# Designing a minibinder against head decoration protein D

The target was a bacteriophage lambda head decoration protein D from Rhodospirillales, and the binder was a 76-residue miniprotein. All structures and effects on binding described here came from computation, with no experimental measurement.

Target sequence: MSQLPRVFEESFVPDKLIAGNTQIVTSNETLLSGQNLKRGAVVGKITASGKVTLSASAASDGSQTPYGVLLDDYDATAGDLANCGVLVQAEVNERALILGAGHTLASVKAAFRALGIFVKPSNPA

Starting design: SREFYFDMINRMEDGEVMAFFRDPDGERYSAILNSGADVDSMTLRRAKTQEEVTDRRDKRKVKRLVRRALHRYGLQ

Predicted starting complex, target first:
Amino acid sequence: MSQLPRVFEESFVPDKLIAGNTQIVTSNETLLSGQNLKRGAVVGKITASGKVTLSASAASDGSQTPYGVLLDDYDATAGDLANCGVLVQAEVNERALILGAGHTLASVKAAFRALGIFVKPSNPA
Amino acid sequence: SREFYFDMINRMEDGEVMAFFRDPDGERYSAILNSGADVDSMTLRRAKTQEEVTDRRDKRKVKRLVRRALHRYGLQ
């Protein structure tokens, strides 16, 4: 019956990926087959295909460079997944980021600053 | 049919409009409109798998929410 229970108020609090109310820019991207990633995952773009995948610093296909942050959980285990929302300009909460192998918060902050993605200190819950 | 709760709407870098929703079970959905923000162009998909939602009643409910959001946030 009612769809505004007290539980609904809790859903406004737990997910703090977007850390400010500045203008955000989103891109529609294809997630590479085999990836199964959560909201907040830091992705890079594969130069040859234009698809995104979790950014690992040791990659050599272009995806080693952080490109953006996933807006939702995306499951590409059945194949390439189109229509994935990726933040390419925003203020994001550092605690919400999920980093690929070899990246640190410092390396991601540096790469993102040049893109207009600003990683901010953790906000209180 | 399903209830939907609006989360966010934004114009994409390439001009399309994407809106985000969830249902009472916590499943998330995305709606994509063409660059003209034409609600009749909307496709609705489950966010995680991008499986298209084809139920007309669900789509009509989401279209209503999208129209409201477009007006509220000045996306046209």

The binder's first strand and the following loop lay against a target strand. Binder Asn10 hydrogen-bonded to target Thr26, Met12 covered target Thr26 to Asn28, and Glu13 paired its backbone with that of Thr26. Binder Met8 and Phe20 rested on target Leu71, and Arg28 formed a salt bridge with target Asp72. A binder loop carrying Ala47, Lys48 and Gln50 met the target's loops around Asp72 to Asp75, Leu81 and Asn83.

Each round altered the reference, meaning the best design so far. Substituted positions always belong to the binder.

## 1. Position 18

With lysine in place of Met18, predicted affinity stood above that of the starting design. Methionine, on the second strand, had only grazed target Asn28, Asn83 and Gly85. Lysine hydrogen-bonded to Asn28 and the backbone of Asn83, and binder Asp14 and Glu16 also gained bonds to Asn28. This polar patch apparently suited a hydrogen-bond donor better than a nonpolar chain. The variant became the reference.

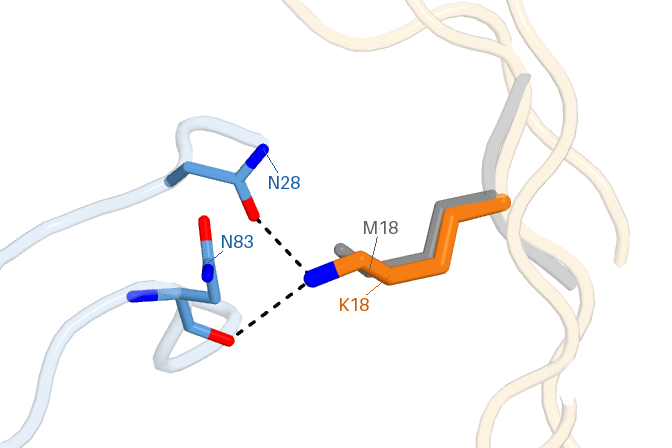
Lysine (orange) in place of Met18 (gray), with target Asn28 and Asn83 (blue) and the old binder laid onto the new pose. The close-ups each come from a single predicted structure, whose polar contacts are dashed; a bond that most other predictions lack is treated as absent in the text.

## 2. Positions 28 and 73

Per the model, tryptophan in place of Arg28 with arginine in place of Tyr73 probably impaired recognition severely. No reliable binding arrangement emerged. Arg28, on the third strand, had paired with target Asp72 while lying against the like-charged target Arg39, whereas helical Tyr73 had no stable contact. Losing the salt bridge was a plausible cause, though the substitutions were not separated.

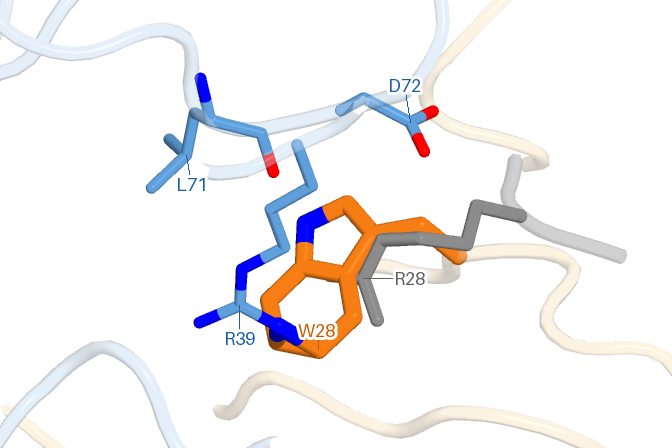
Tryptophan in place of Arg28, with target Arg39, Leu71 and Asp72.

## 3. Positions 28 and 48

With histidine in place of Arg28 and tyrosine in place of Lys48, binding was expected to fall far below the reference. The model could not place the binder with confidence. Histidine is short and mostly neutral, a poor partner for target Asp72, and tyrosine removed a positive charge beside target Asp73 and Asp75. Either could have mattered.

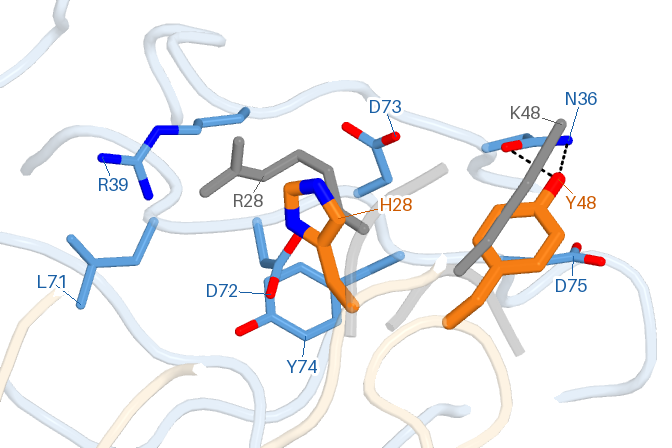
Histidine in place of Arg28 and tyrosine in place of Lys48, with target Arg39 and Leu71 to Asp75.

## 4. Positions 20 and 72

Predicted affinity with leucine in place of Phe20 and aspartate in place of Arg72 stood below the reference's. Leucine still touched target Leu71, and helical position 72 made no lasting contact either way. The binder shifted, gaining some packing but losing its Asp7 salt bridge to target Arg39 and its contacts with target Ser27. The smaller side chain at 20 may have seated it differently.

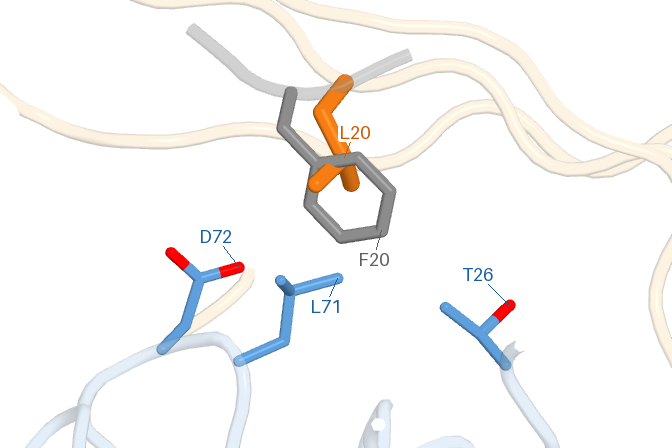
Leucine in place of Phe20, with target Thr26, Leu71 and Asp72.

## 5. Positions 28 and 73

Alanine in place of Arg28 with leucine in place of Tyr73 probably harmed recognition greatly, according to the model. The complex had no dependable geometry. Alanine relieves any repulsion from target Arg39 but cannot pair with target Asp72. With position 73 away from the interface, the missing arginine again seemed the likelier cause.

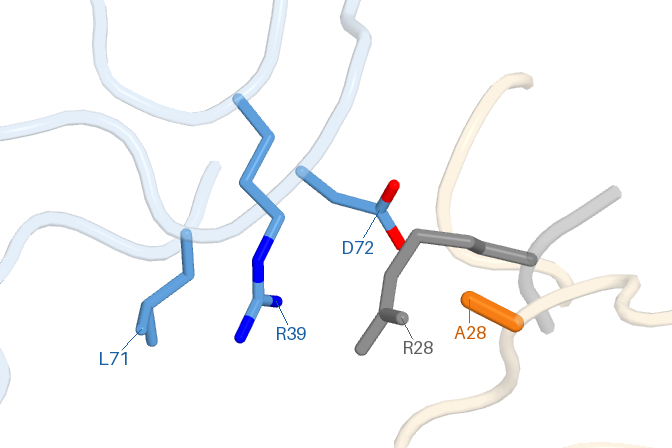
Alanine in place of Arg28, with target Arg39, Leu71 and Asp72.

## 6. Position 9

With tryptophan in place of Ile9, binding was expected to decrease relative to the reference. Neither residue held a steady contact, but the binder moved. Its Met8 left target Leu71 for Ile24, and its Asp7 lost target Arg39. The bulky ring presumably disturbed the first strand's placement indirectly.

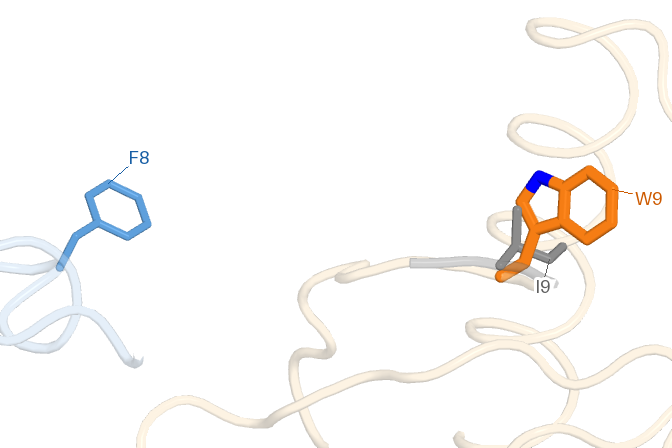
Tryptophan in place of Ile9, with target Phe8.

## 7. Positions 13 and 18

Modelled affinity with glutamine in place of Glu13 and arginine in place of Lys18 fell below the reference's. Glutamine kept the hydrogen bonds to target Thr26 and Ser27 and packed more widely, while arginine reproduced lysine's bonds to target Asn28 and Asn83. The contacts did not explain the decline.

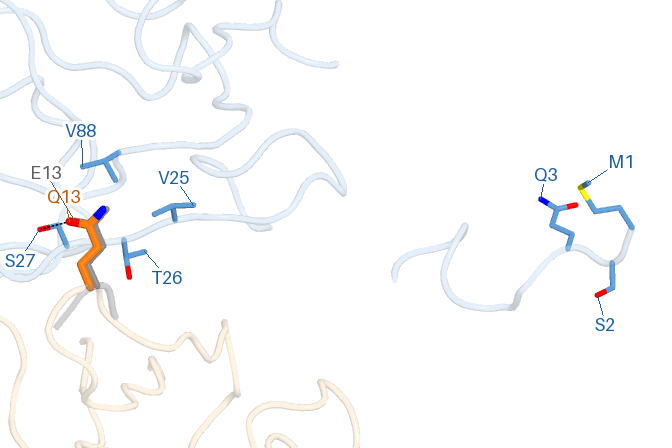
Glutamine in place of Glu13, with target Val25 to Ser27 and Val88.

## 8. Positions 13 and 18

Per the model, methionine in place of Glu13 with threonine in place of Lys18 probably weakened recognition sharply. The binder's position became uncertain. Threonine was likely too short to bridge target Asn28 and Asn83, although methionine's effect beside target Val25 could not be judged separately.

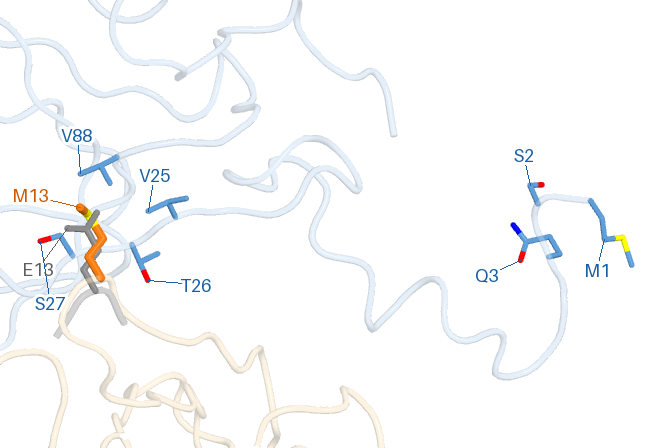
Methionine in place of Glu13, with target Val25 to Ser27 and Val88.

## 9. Positions 13 and 73

With leucine in place of Glu13 and glutamate in place of Tyr73, binding was expected to rise far above the reference. The binder shifted. Leucine gave up the hydrogen bond to target Ser27 but kept the packing on Val25 and the backbone bond to Thr26. A branched nonpolar side chain may have suited the valine better than a charged one. Glu73 made no stable contact, yet an indirect contribution remained possible. Both substitutions were carried forward.

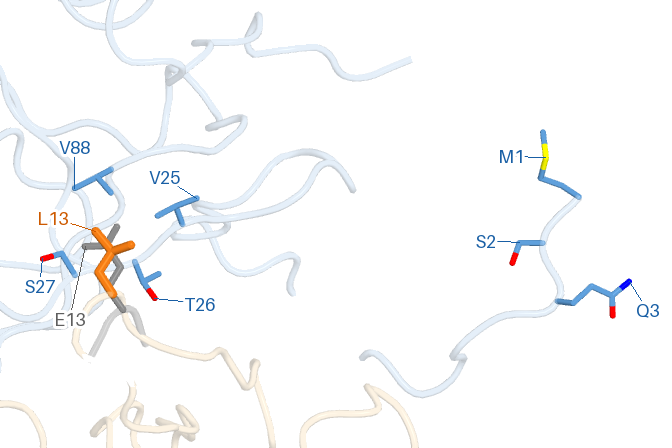
Leucine in place of Glu13, with target Val25 to Ser27 and Val88.

## 10. Positions 12 and 28

Predicted affinity with tyrosine in place of Met12 and lysine in place of Arg28 stood far below the new reference's. No trustworthy complex resulted. A rigid ring may have fitted target Thr26 to Asn28 less well than flexible methionine. Lysine kept the charge but lacked arginine's reach and broad hydrogen-bonding tip for target Asp72.

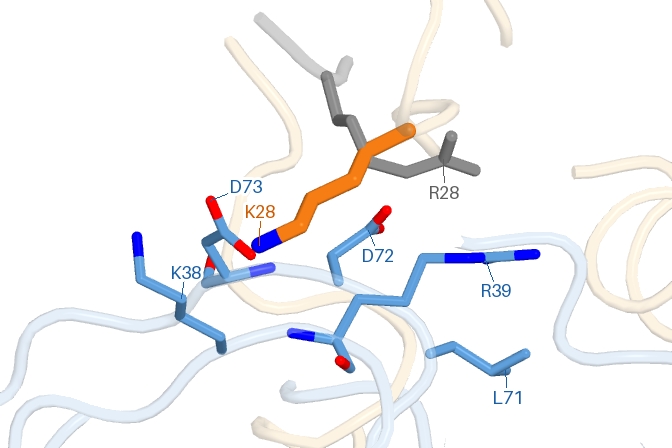
Lysine in place of Arg28, laid onto the earlier pose, with target Arg39, Leu71 and Asp72.

## 11. Positions 16 and 50

In the model, leucine in place of Glu16 with isoleucine in place of Gln50 probably damaged recognition badly. The binder found no convincing placement. Leucine could not supply glutamate's hydrogen bond to target Asn28, and branched isoleucine may have sat awkwardly where glutamine had leaned on target Leu81.

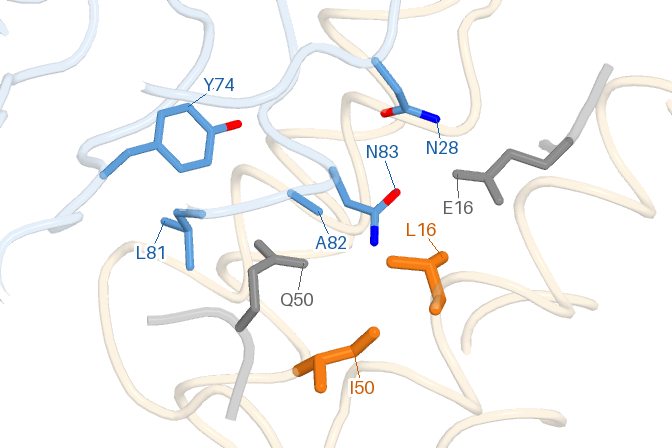
Leucine in place of Glu16 and isoleucine in place of Gln50, laid onto the earlier pose, with target Asn28, Leu81 and Asn83.

## 12. Positions 7 and 10

With alanine in place of Asp7 and glutamine in place of Asn10, binding was expected to drop below the reference. The salt bridge to target Arg39 vanished and the binder shifted. Asn10 had hydrogen-bonded to target Thr26 and the backbone of Ile24, but the longer glutamine merely rested on them. Either polar loss could have been responsible.

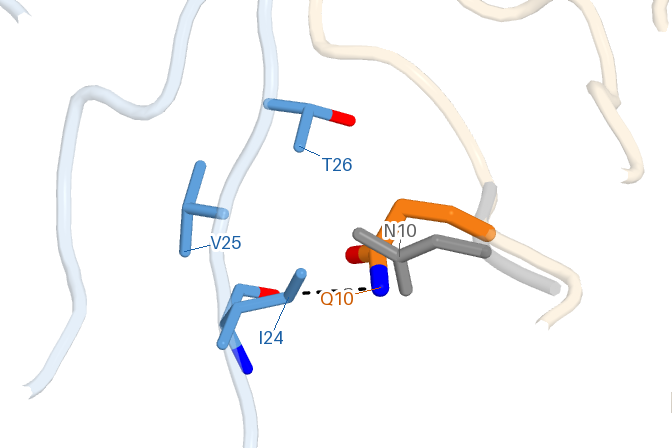
Glutamine in place of Asn10, with target Ile24 to Thr26.

## 13. Positions 20 and 35

Computed affinity with tyrosine in place of Phe20 and proline in place of Ser35 stood far below the reference's. Tyrosine still lay on target Leu71, and loop position 35 had no regular contact. Binder Ile32 gained packing on target Asn83, but Asn10 lost its bond to target Ile24 and Asp14 its bond to target Asn28. The added hydroxyl or the stiffened loop may have strained the fit.

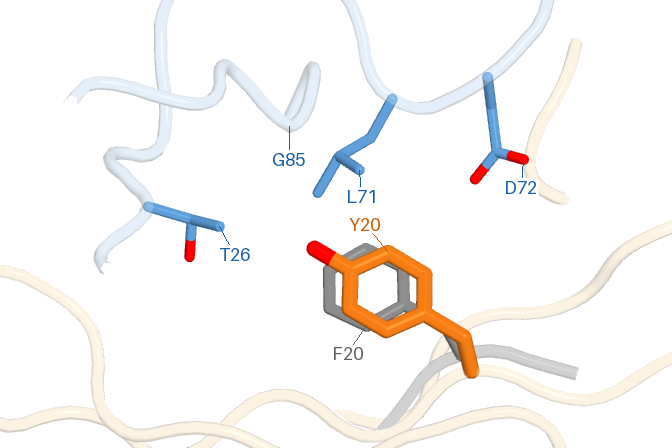
Tyrosine in place of Phe20, with target Thr26, Leu71, Asp72 and Gly85.

## 14. Positions 47 and 48

Per the model, glycine in place of Ala47 with methionine in place of Lys48 probably impaired recognition heavily. The docking was unresolved. Ala47 had touched target Asp72, and Lys48 had lain along target Asp73 to Asp75, held by backbone hydrogen bonds. Glycine may have loosened this loop, while methionine removed a charge that complemented the acidic surface.

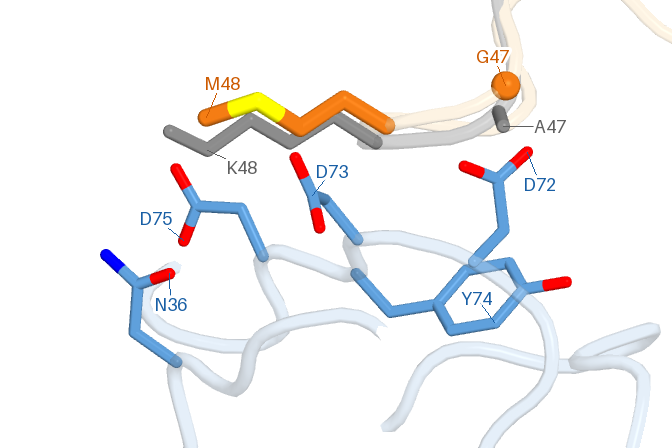
Glycine in place of Ala47 and methionine in place of Lys48, with target Asp72 to Asp75.

## 15. Positions 22 and 36

With histidine in place of Arg22 and arginine in place of Gly36, binding was expected to increase over the reference. Neither position, on the second strand and in a loop respectively, touched the target consistently before or after, so contacts left the gain unexplained. Both substitutions joined the reference.

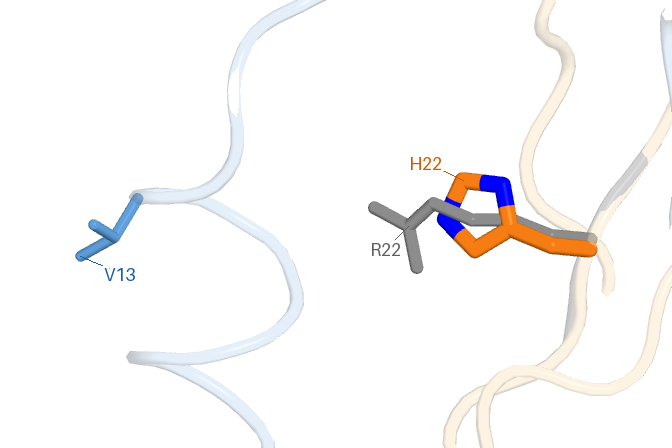
Histidine in place of Arg22, with target Val13.

## 16. Positions 28 and 48

Predicted affinity with aspartate in place of Arg28 and isoleucine in place of Lys48 lay far below the reference's. No well-defined complex was obtained. Aspartate might have attracted target Arg39, but it would repel target Asp72, and isoleucine offered no charge to target Asp73 and Asp75.

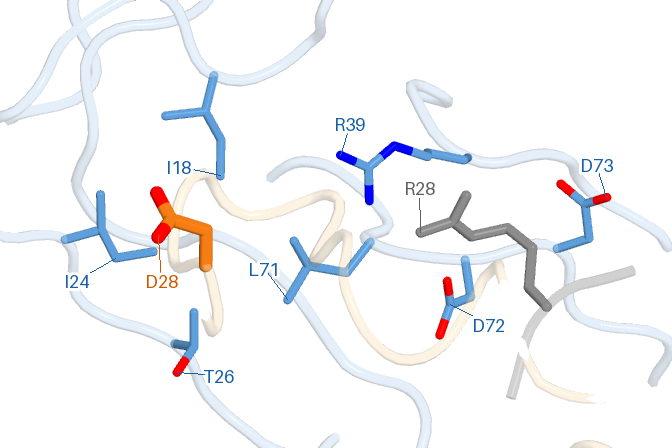
Aspartate in place of Arg28, laid onto the earlier pose, with target Arg39, Leu71 and Asp72.

## 17. Positions 28 and 30

By the model's account, lysine in place of Arg28 with alanine in place of Ser30 probably cut recognition drastically. The binder's orientation was again in doubt. Ser30, on the third strand, had only brushed target Asp72. Lysine had now fared poorly alongside two different substitutions, suggesting that positive charge alone could not replace arginine.

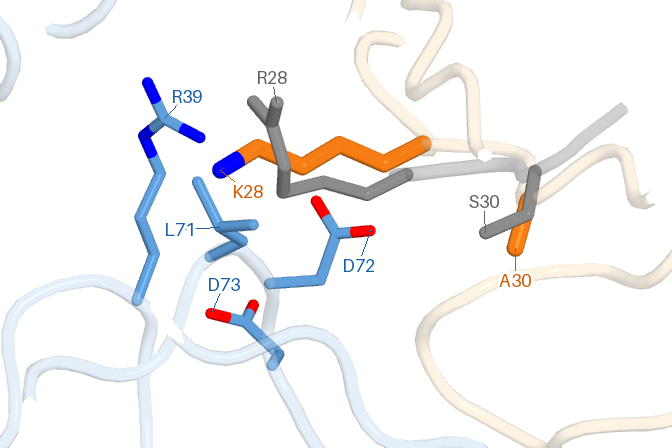
Lysine in place of Arg28 and alanine in place of Ser30, laid onto the earlier pose, with target Arg39, Leu71 and Asp72.

## What the target asked of a binder

The best design came from round 15 and carried Leu13, Lys18, His22, Arg36 and Glu73. Its interface was modelled with confidence, and its predicted binding far exceeded that of the start.

Final design: SREFYFDMINRMLDGEVKAFFHDPDGERYSAILNSRADVDSMTLRRAKTQEEVTDRRDKRKVKRLVRRALHREGLQ

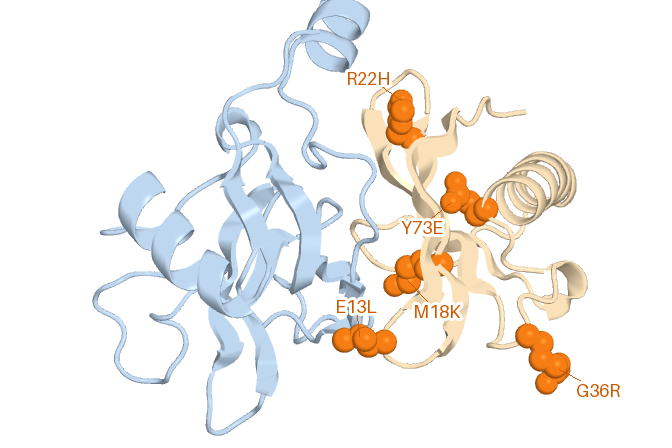
The final complex, with the target pale blue, the binder pale orange and side chains that differ from the start as orange spheres.

Along target Ile24 to Asn28, the predictions favored a short amide at binder position 10, flexible methionine at 12, and leucine at 13 with its backbone paired to Thr26. Target Asn28 was best served by hydrogen-bonding partners, namely Asp14, Glu16 and Lys18, the last also reaching Asn83. Target Leu71 took nonpolar cover from Met8 and Phe20, and Leu81 met Gln50. At the acidic loop from Asp72 to Asp75, the predictions favored Arg28, Ala47 and Lys48.

Most of these preferences were inferred from paired substitutions, and only Lys18 was isolated as a gain. With that caution, the predictions argued against replacing Arg28 or Lys48, even with lysine at 28, and against altering Phe20, adding bulk at 9, or removing the hydrogen bonds to target Thr26 and Asn28.